Interviewer: The target is an SH3 domain-containing protein from a Rhodobiaceae bacterium.

Target sequence: MIRTAIPIRPHTWLIAAMLFAAAALLPSGPAHACACCGTYRVINVESWDVLNVRSGPGVSYQIIETLAPDDGCIVRTGERKGNWVRIMAKGITGWVNRKYLQWVP

Starting antibody Fv, each chain numbered sequentially: VH: QVQLVQSGAEVKKPGSSVKVSCKASGGSLSEEGAVISWVRQAPGQGLEWMGGINSILDITNYAQKFQGRVTITADESTSTAYMELSSLRSEDTAVYYCARLDTGGIFDVWGQGTTVTVSS VL: DIQMTQSPSSVSTSVGDRVTITCRASQDISDNLAWYQQKPGKAPKLLIYDADTLQSGVPSRFSGSGSGTDFTLTISTLQPEDFATYYCQQNKSRPYTFGGGTKVDIK

Predicted starting complex, target first:
């Protein structure tokens, strides 16, 4: 049940436990400022640059979309090869290096 | 798969300017990744990043060493990026490469190079 | 600017030998390091990015390691087509900078 102890997205049991324990203090974060909580946002991309979304896990794969340096609401779909993770953003499914993603609790 | 094809070799006199083109074939600049950079290599020397352009946002960045002498542009309608270097000196003799800059500064696709020779 | 110091500047070696090339950054660049191979008259070719990730199509005899300031490219069993000049490059911050290169020649 503790697969979420690995550096991956929180699992439902952790979220459920937090929600259950939050009977004491439900809003632990800023209300309404948390529109994309439980997703990823882009980090480590300079303002003049873009995050390339690839058709497969690597720089050799075709670029199929780009994300802005401050884009958010990015969902990992669970597939991984090395440092490359599959995501869904902008209605597109593709691959990025996880070094450019930050979890937003 | 995008390929970057550069204009031919140039021989220039000191004080003049050179403009090198870099055409993306098999796709467009904006559809195949937005950022094209220029890297040069003097004879027998290493590689030196000069600057680049984000062709979607029309934002340029130049290495400080070249600020004021280099102008990098892109024409999306022809899928071509350009680098113009002015006030040429003999030490500007080099092979000039355009390259696609992947996120974070990795040069994943390179043009064939353009030799620029500056001599009197 | 981040300076990249590469050593050795050249190495004479034989097919089948293990070759190790090092690269040192003047400040912490985490894993923001790439390796390129360049043959005479040709553009550089990306071999490794993120310090240790092989580009597709690059033979498994090439490997990269390191983090922070010290990085290594290793060719485990040198092949005839591996005689070339190798460059490291940091992509932590602009201006992106390269090492001085290591020429790998036939002994």

Designer: All structures and binding changes here are computed predictions, not measurements.

Interviewer: What happens in the first round, with heavy N61A and light Y49D/R94L?

Designer: A large predicted loss. Originally, heavy N61 and light R94 rest against target W48, with R94 also forming a salt bridge to target E46. Light Y49, a framework residue, lies against target V59 and W84 and hydrogen-bonds to them. The variant cannot be placed reliably, plausibly because it gives up an aromatic ring and a charge pair together. The starting design remains the reference.

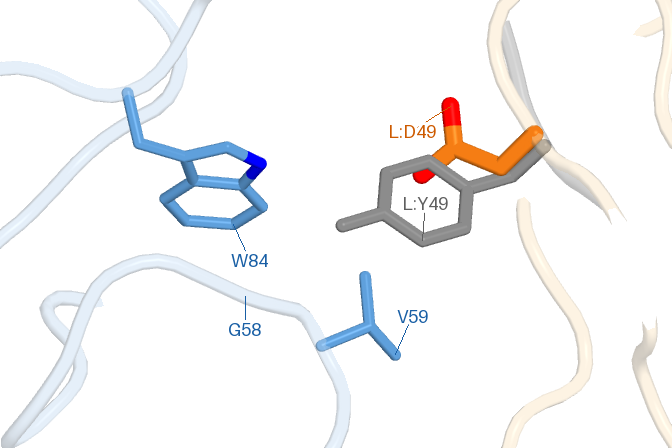
Light Y49D near target G58, V59 and W84, with the old side chain gray, the new one orange and target residues blue. The close-ups each come from a single predicted structure, whose polar contacts are dashed; the description keeps to bonds found in a majority of the models.

Interviewer: And heavy G52R/I53V/R100Y with light S56D?

Designer: That is predicted to bind much worse. Heavy G52 and I53, in CDR-H2, only graze target W48, and light S56 grazes target S60. Heavy R100 leans on target I63, near the similarly charged target R54. No dependable complex emerges. Arginine may be too bulky to replace that glycine, but no mutation is isolated.

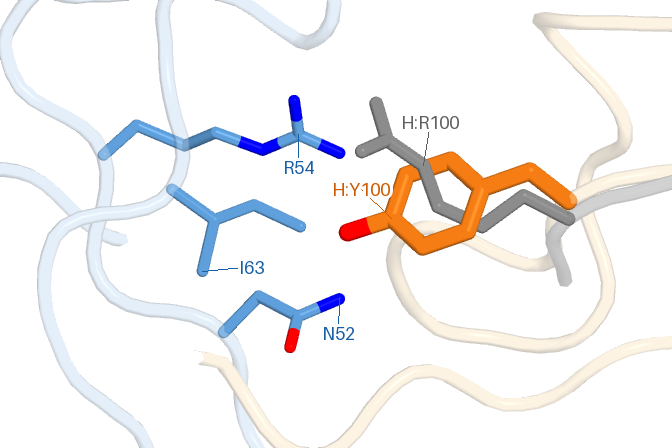
Heavy R100Y with target N52, R54 and I63.

Interviewer: What about heavy E32V/I36L and light T53D?

Designer: Predicted binding is essentially unchanged. Heavy position 32 skims target I63 as either residue, heavy 36 makes no consistent contact, and light 53 trades a faint touch on target N83 for one on W84. Light Q55 loses its contact with target V59. These peripheral changes seem to matter little, and none is kept.

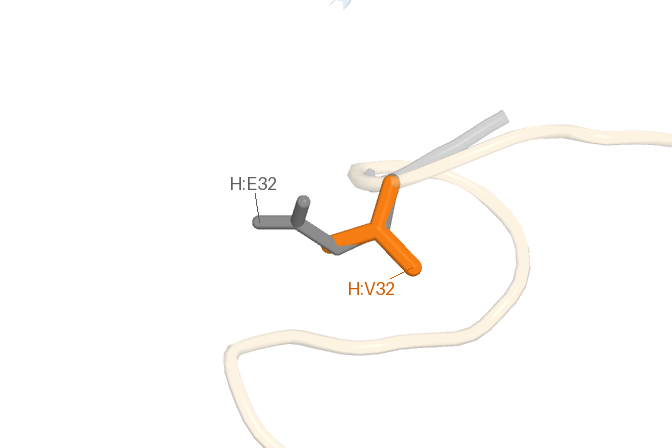
Heavy E32V, with no target residue near enough to be drawn.

Interviewer: Next is heavy E32M/D102E/T103G with light D50K.

Designer: By the model, it is far less likely to bind. In CDR-H3, heavy D102 pairs with target R54 and hydrogen-bonds to target N52. Heavy T103 nestles among target V45, V50, L51 and Y100, bonding to the target backbone. Light D50 engages target N97 and K99. The new arrangement is unresolved, but glycine would empty the threonine's niche, and lysine would probably repel K99.

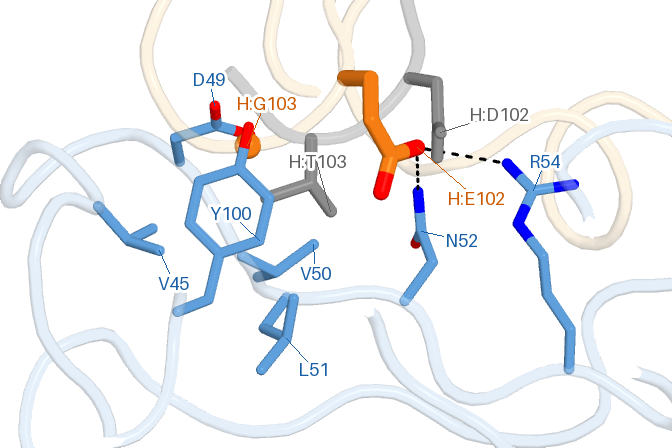
Heavy T103G/D102E with target V45, V50, L51, N52, R54 and Y100.

Interviewer: How does heavy D102Q/T103L with light D50L fare?

Designer: Binding is predicted to fall sharply, and the model finds no convincing fit. Neutral residues cannot keep the salt bridges to target R54 and K99, and leucine lacks threonine's hydroxyl. I infer that filling space here is no substitute for polar pairing.

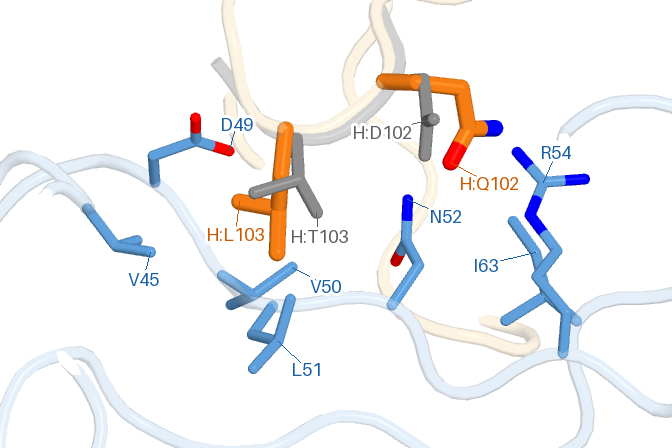
Heavy T103L/D102Q with target V50, L51, N52 and R54.

Interviewer: And heavy N61Y/G104T/G105S with light D50G?

Designer: It brings a large predicted loss. Heavy G104 normally makes a backbone hydrogen bond to target D49, while heavy G105 has no regular partner. With no trustworthy complex to inspect, I can only suggest that replacing glycines distorts CDR-H3. The acid facing target K99 from light 50 also goes, and heavy 61 grows bulkier beside target W48.

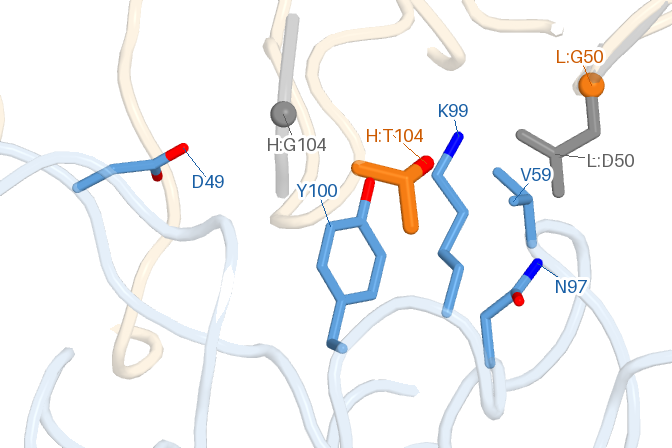
Heavy G104T and light D50G with target D49, N97, K99 and Y100.

Interviewer: What comes of heavy G33H/R100Y and light D31E/Y96K?

Designer: The model rates it much less likely to bind. In the reference, heavy G33 brushes target N52 and I63, light Y96 brushes target E46 and W48, and light D31 pairs with target K99. The variant's position is uncertain. Histidine might crowd the glycine's site, or lysine might replace the ring poorly, but the contacts do not settle it.

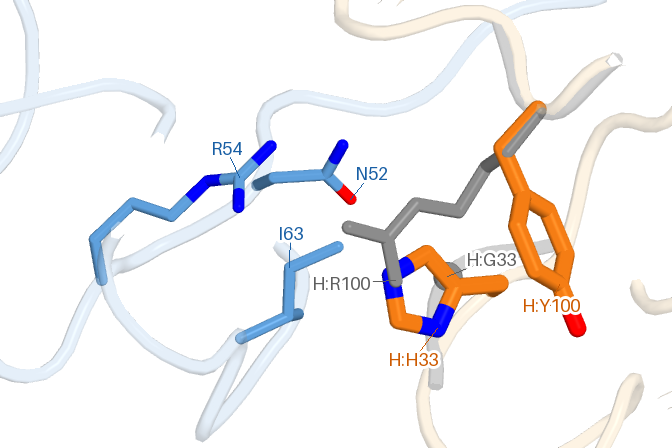
Heavy R100Y/G33H with target N52, R54 and I63.

Interviewer: Then heavy E32L/I56N/G104Y/D108Q?

Designer: Predicted binding is far worse, with no credible docking. Heavy E32 and I56 are marginal contacts, whereas heavy D108 pairs with target R54 and touches target V59. My suspicion falls on heavy G104Y, which puts a large ring where the loop's backbone approaches target D49.

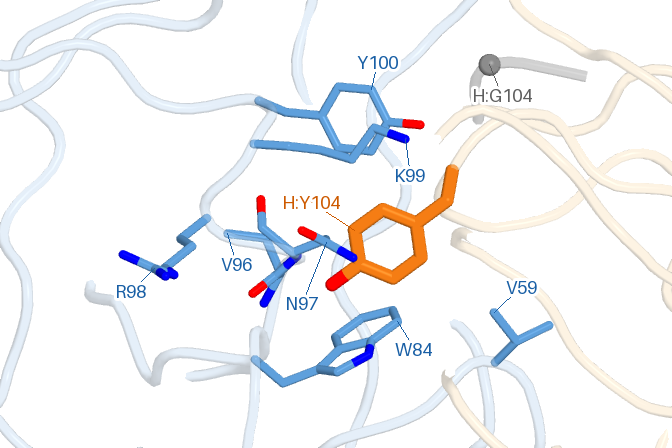
Heavy G104Y with target W84, N97, K99 and Y100.

Interviewer: What about heavy V35I/S55T/D108N and light S30N?

Designer: A predicted gain, and this becomes the reference. Heavy I35, in CDR-H1, keeps valine's contact with target W48 and extends to target D49, so its extra carbon may improve the fit. Heavy N108 gives up the salt bridge and only grazes target R54 and V59. Heavy R100 loses its contact with target I63 but also leaves R54, perhaps easing repulsion, and light Q55 leaves V59. Heavy 55 and light 30 stay off the interface. The credit belongs to the set.

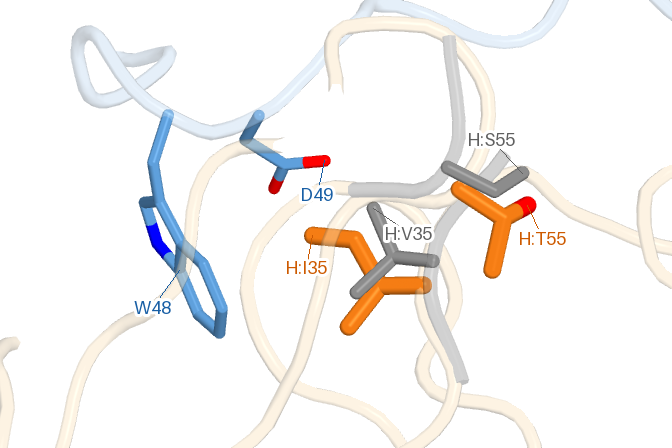
Heavy V35I/S55T with target W48 and D49.

Interviewer: From there, heavy G33R/N61G/D102L and light Y49D?

Designer: That is predicted to bind much worse, and it lacks a reliable placement. Leucine cannot reproduce heavy D102's bonds to target N52 and R54. Heavy 61 loses the side chain against target W48, light 49 loses its ring against target V59 and W84, and heavy 33 gains bulk near target I63. Any could contribute.

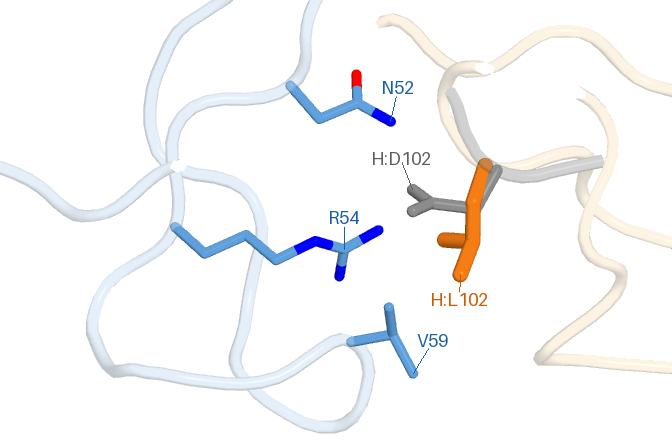
Heavy D102L with target N52, R54 and V59.

Interviewer: And heavy T103K/N108S with light N32G?

Designer: The predicted loss is large. Heavy T103 sits against target L51 and Y100 and hydrogen-bonds around target V50 and N52, a niche that probably suits a long, charged lysine badly. Light N32G removes the amide bonding to target K99, while heavy N108 has little contact to lose. The new contacts cannot be read with confidence.

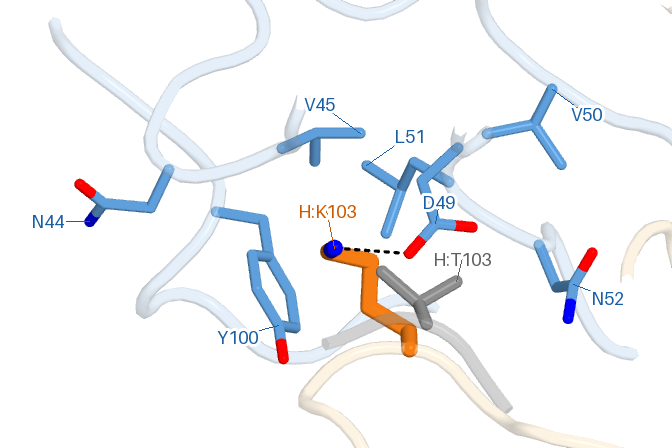
Heavy T103K with target V50, L51, N52 and Y100.

Interviewer: How about heavy G104A and light Y49K/R94Q/Y96N?

Designer: It is far less likely to bind, by the model. In this reference, light R94 and Y96 of CDR-L3 hold target E46 by a salt bridge and a hydrogen bond. Glutamine lacks the charge, and asparagine probably lacks the reach. The ring at light 49 and the glycine at heavy 104 go too, and no clear complex forms to separate these effects.

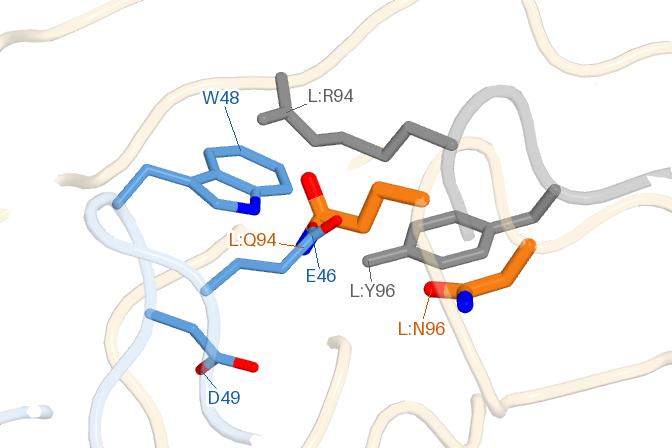
Light R94Q/Y96N with target E46, W48 and D49.

Interviewer: What happens with heavy R100Y and light D31E/N32D?

Designer: This is predicted to bind better and becomes the reference. In CDR-L1, light D32 turns a hydrogen bond with target K99 into a salt bridge, while light E31 lets go of that lysine. Position 32 may simply be the better place for the acid. Light Y49 also regains a hydrogen bond to target V59's backbone. Heavy 100 has no lasting contact before or after. R100Y and D31E both appeared in earlier losses, so a losing combination does not condemn each member.

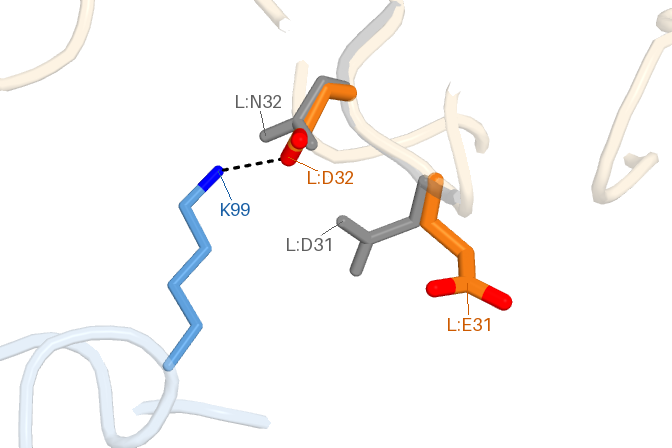
Light N32D/D31E with target K99.

Interviewer: And heavy I59L/T60R with light Y49F?

Designer: The model predicts much weaker binding. Light F49 still lies against target V59 and W84, adding G58, but the tyrosine's hydrogen bonds vanish, which suggests the hydroxyl matters. Heavy 59 still contacts target W48, and heavy 60 still skims it. Elsewhere, heavy L101 leaves W48, and heavy T103 gains target V45 while losing a hydrogen bond to target N52.

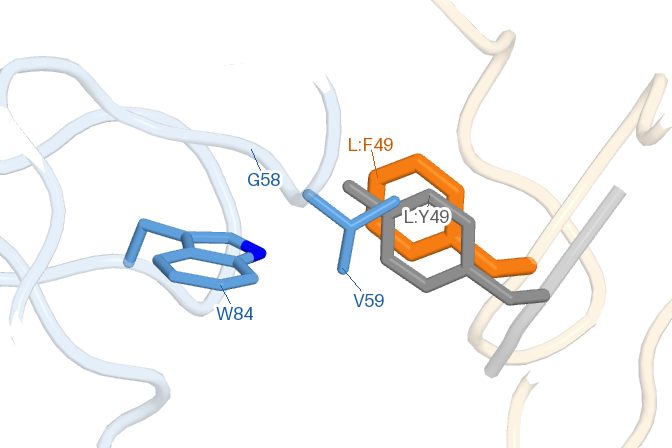
Light Y49F with target G58, V59 and W84.

Interviewer: What does heavy E31Q/E32V/L101G do?

Designer: It makes no appreciable predicted difference, so the reference stays. Heavy 31 and 32 remain at the fringe of target I63. Heavy G101 exchanges leucine's contact with target W48 for a backbone hydrogen bond to target R54, possibly an even trade. Heavy T103 shifts as in the previous round, so that shift alone is unlikely to explain that round's loss.

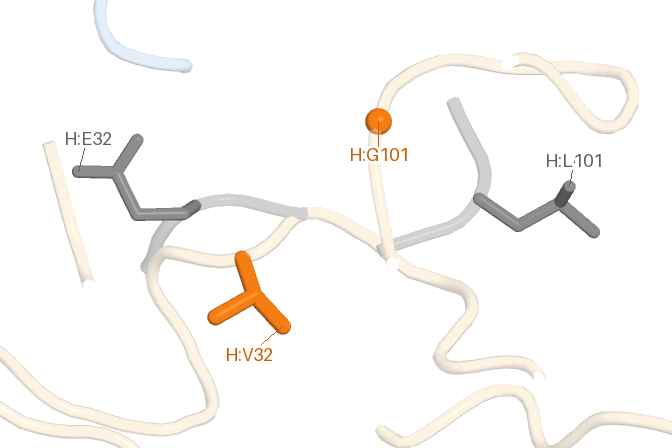
Heavy L101G/E32V, with no target residue near enough to be drawn.

Interviewer: And heavy L29F/I35V/I56K/N108D?

Designer: A large predicted loss. Heavy V35 no longer reaches target D49. Heavy K56 gains a hydrogen bond to target T66 but approaches the positive target K90. Heavy D108 restores the salt bridge to target R54, replacing the bond that N108 makes to target V59's backbone in this reference. Heavy F29 stays clear, while heavy W49 and T103 add some packing and T103 again loses a bond to target N52. Repulsion and undoing part of an earlier gain may outweigh the added contacts.

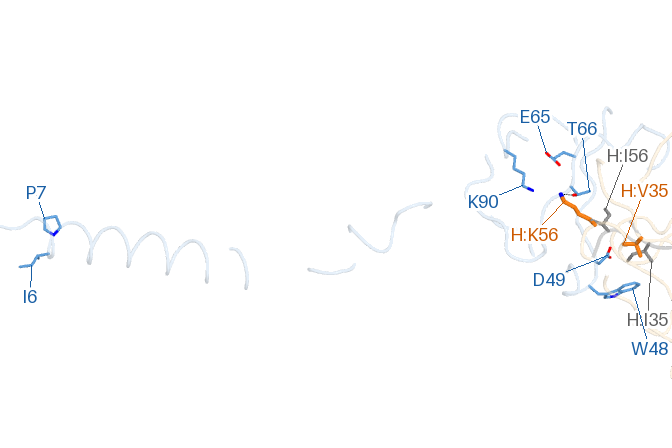
Heavy I35V/I56K with target W48, D49, T66 and K90.

Interviewer: Which design is best overall?

Designer: The one carrying heavy V35I/S55T/R100Y/D108N and light S30N/D31E/N32D. It is predicted to bind far better than the start, with moderate confidence in the interface.

Its sequence: VH: QVQLVQSGAEVKKPGSSVKVSCKASGGSLSEEGAIISWVRQAPGQGLEWMGGINTILDITNYAQKFQGRVTITADESTSTAYMELSSLRSEDTAVYYCAYLDTGGIFNVWGQGTTVTVSS VL: DIQMTQSPSSVSTSVGDRVTITCRASQDINEDLAWYQQKPGKAPKLLIYDADTLQSGVPSRFSGSGSGTDFTLTISTLQPEDFATYYCQQNKSRPYTFGGGTKVDIK

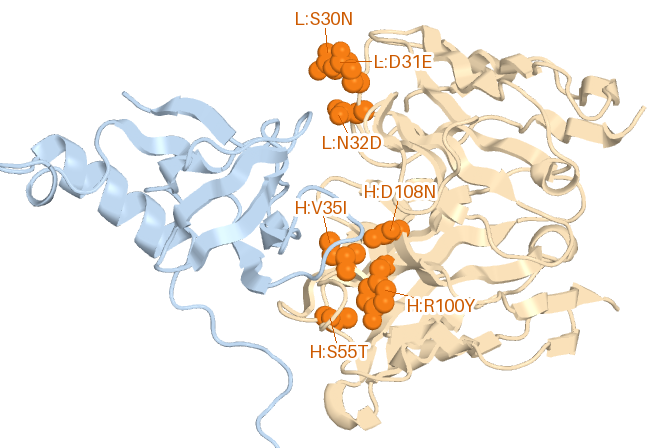
The whole final complex, target pale blue and binder pale orange, with side chains that differ from the start as orange spheres.

Interviewer: So what does this target want from a binder?

Designer: Allowing that mutations always came in groups, the predictions favor a compact CDR-H3. That means aspartate at heavy 102 for target N52 and R54, threonine at 103 against target V50, L51 and Y100, and glycine at 104 beside target D49. They favor surrounding target W48 with isoleucines at heavy 35 and 59 and asparagines at heavy 54 and 61, and a neutral asparagine at heavy 108 by target V59.

On the light chain, they favor aspartates at 32 and 50 for target K99, arginine at 94 for target E46, and tyrosine at 49, hydroxyl included, for target V59 and W84. They disfavor stripping these polar partners, enlarging glycines close to the target, and placing positive charge near target K90 or K99.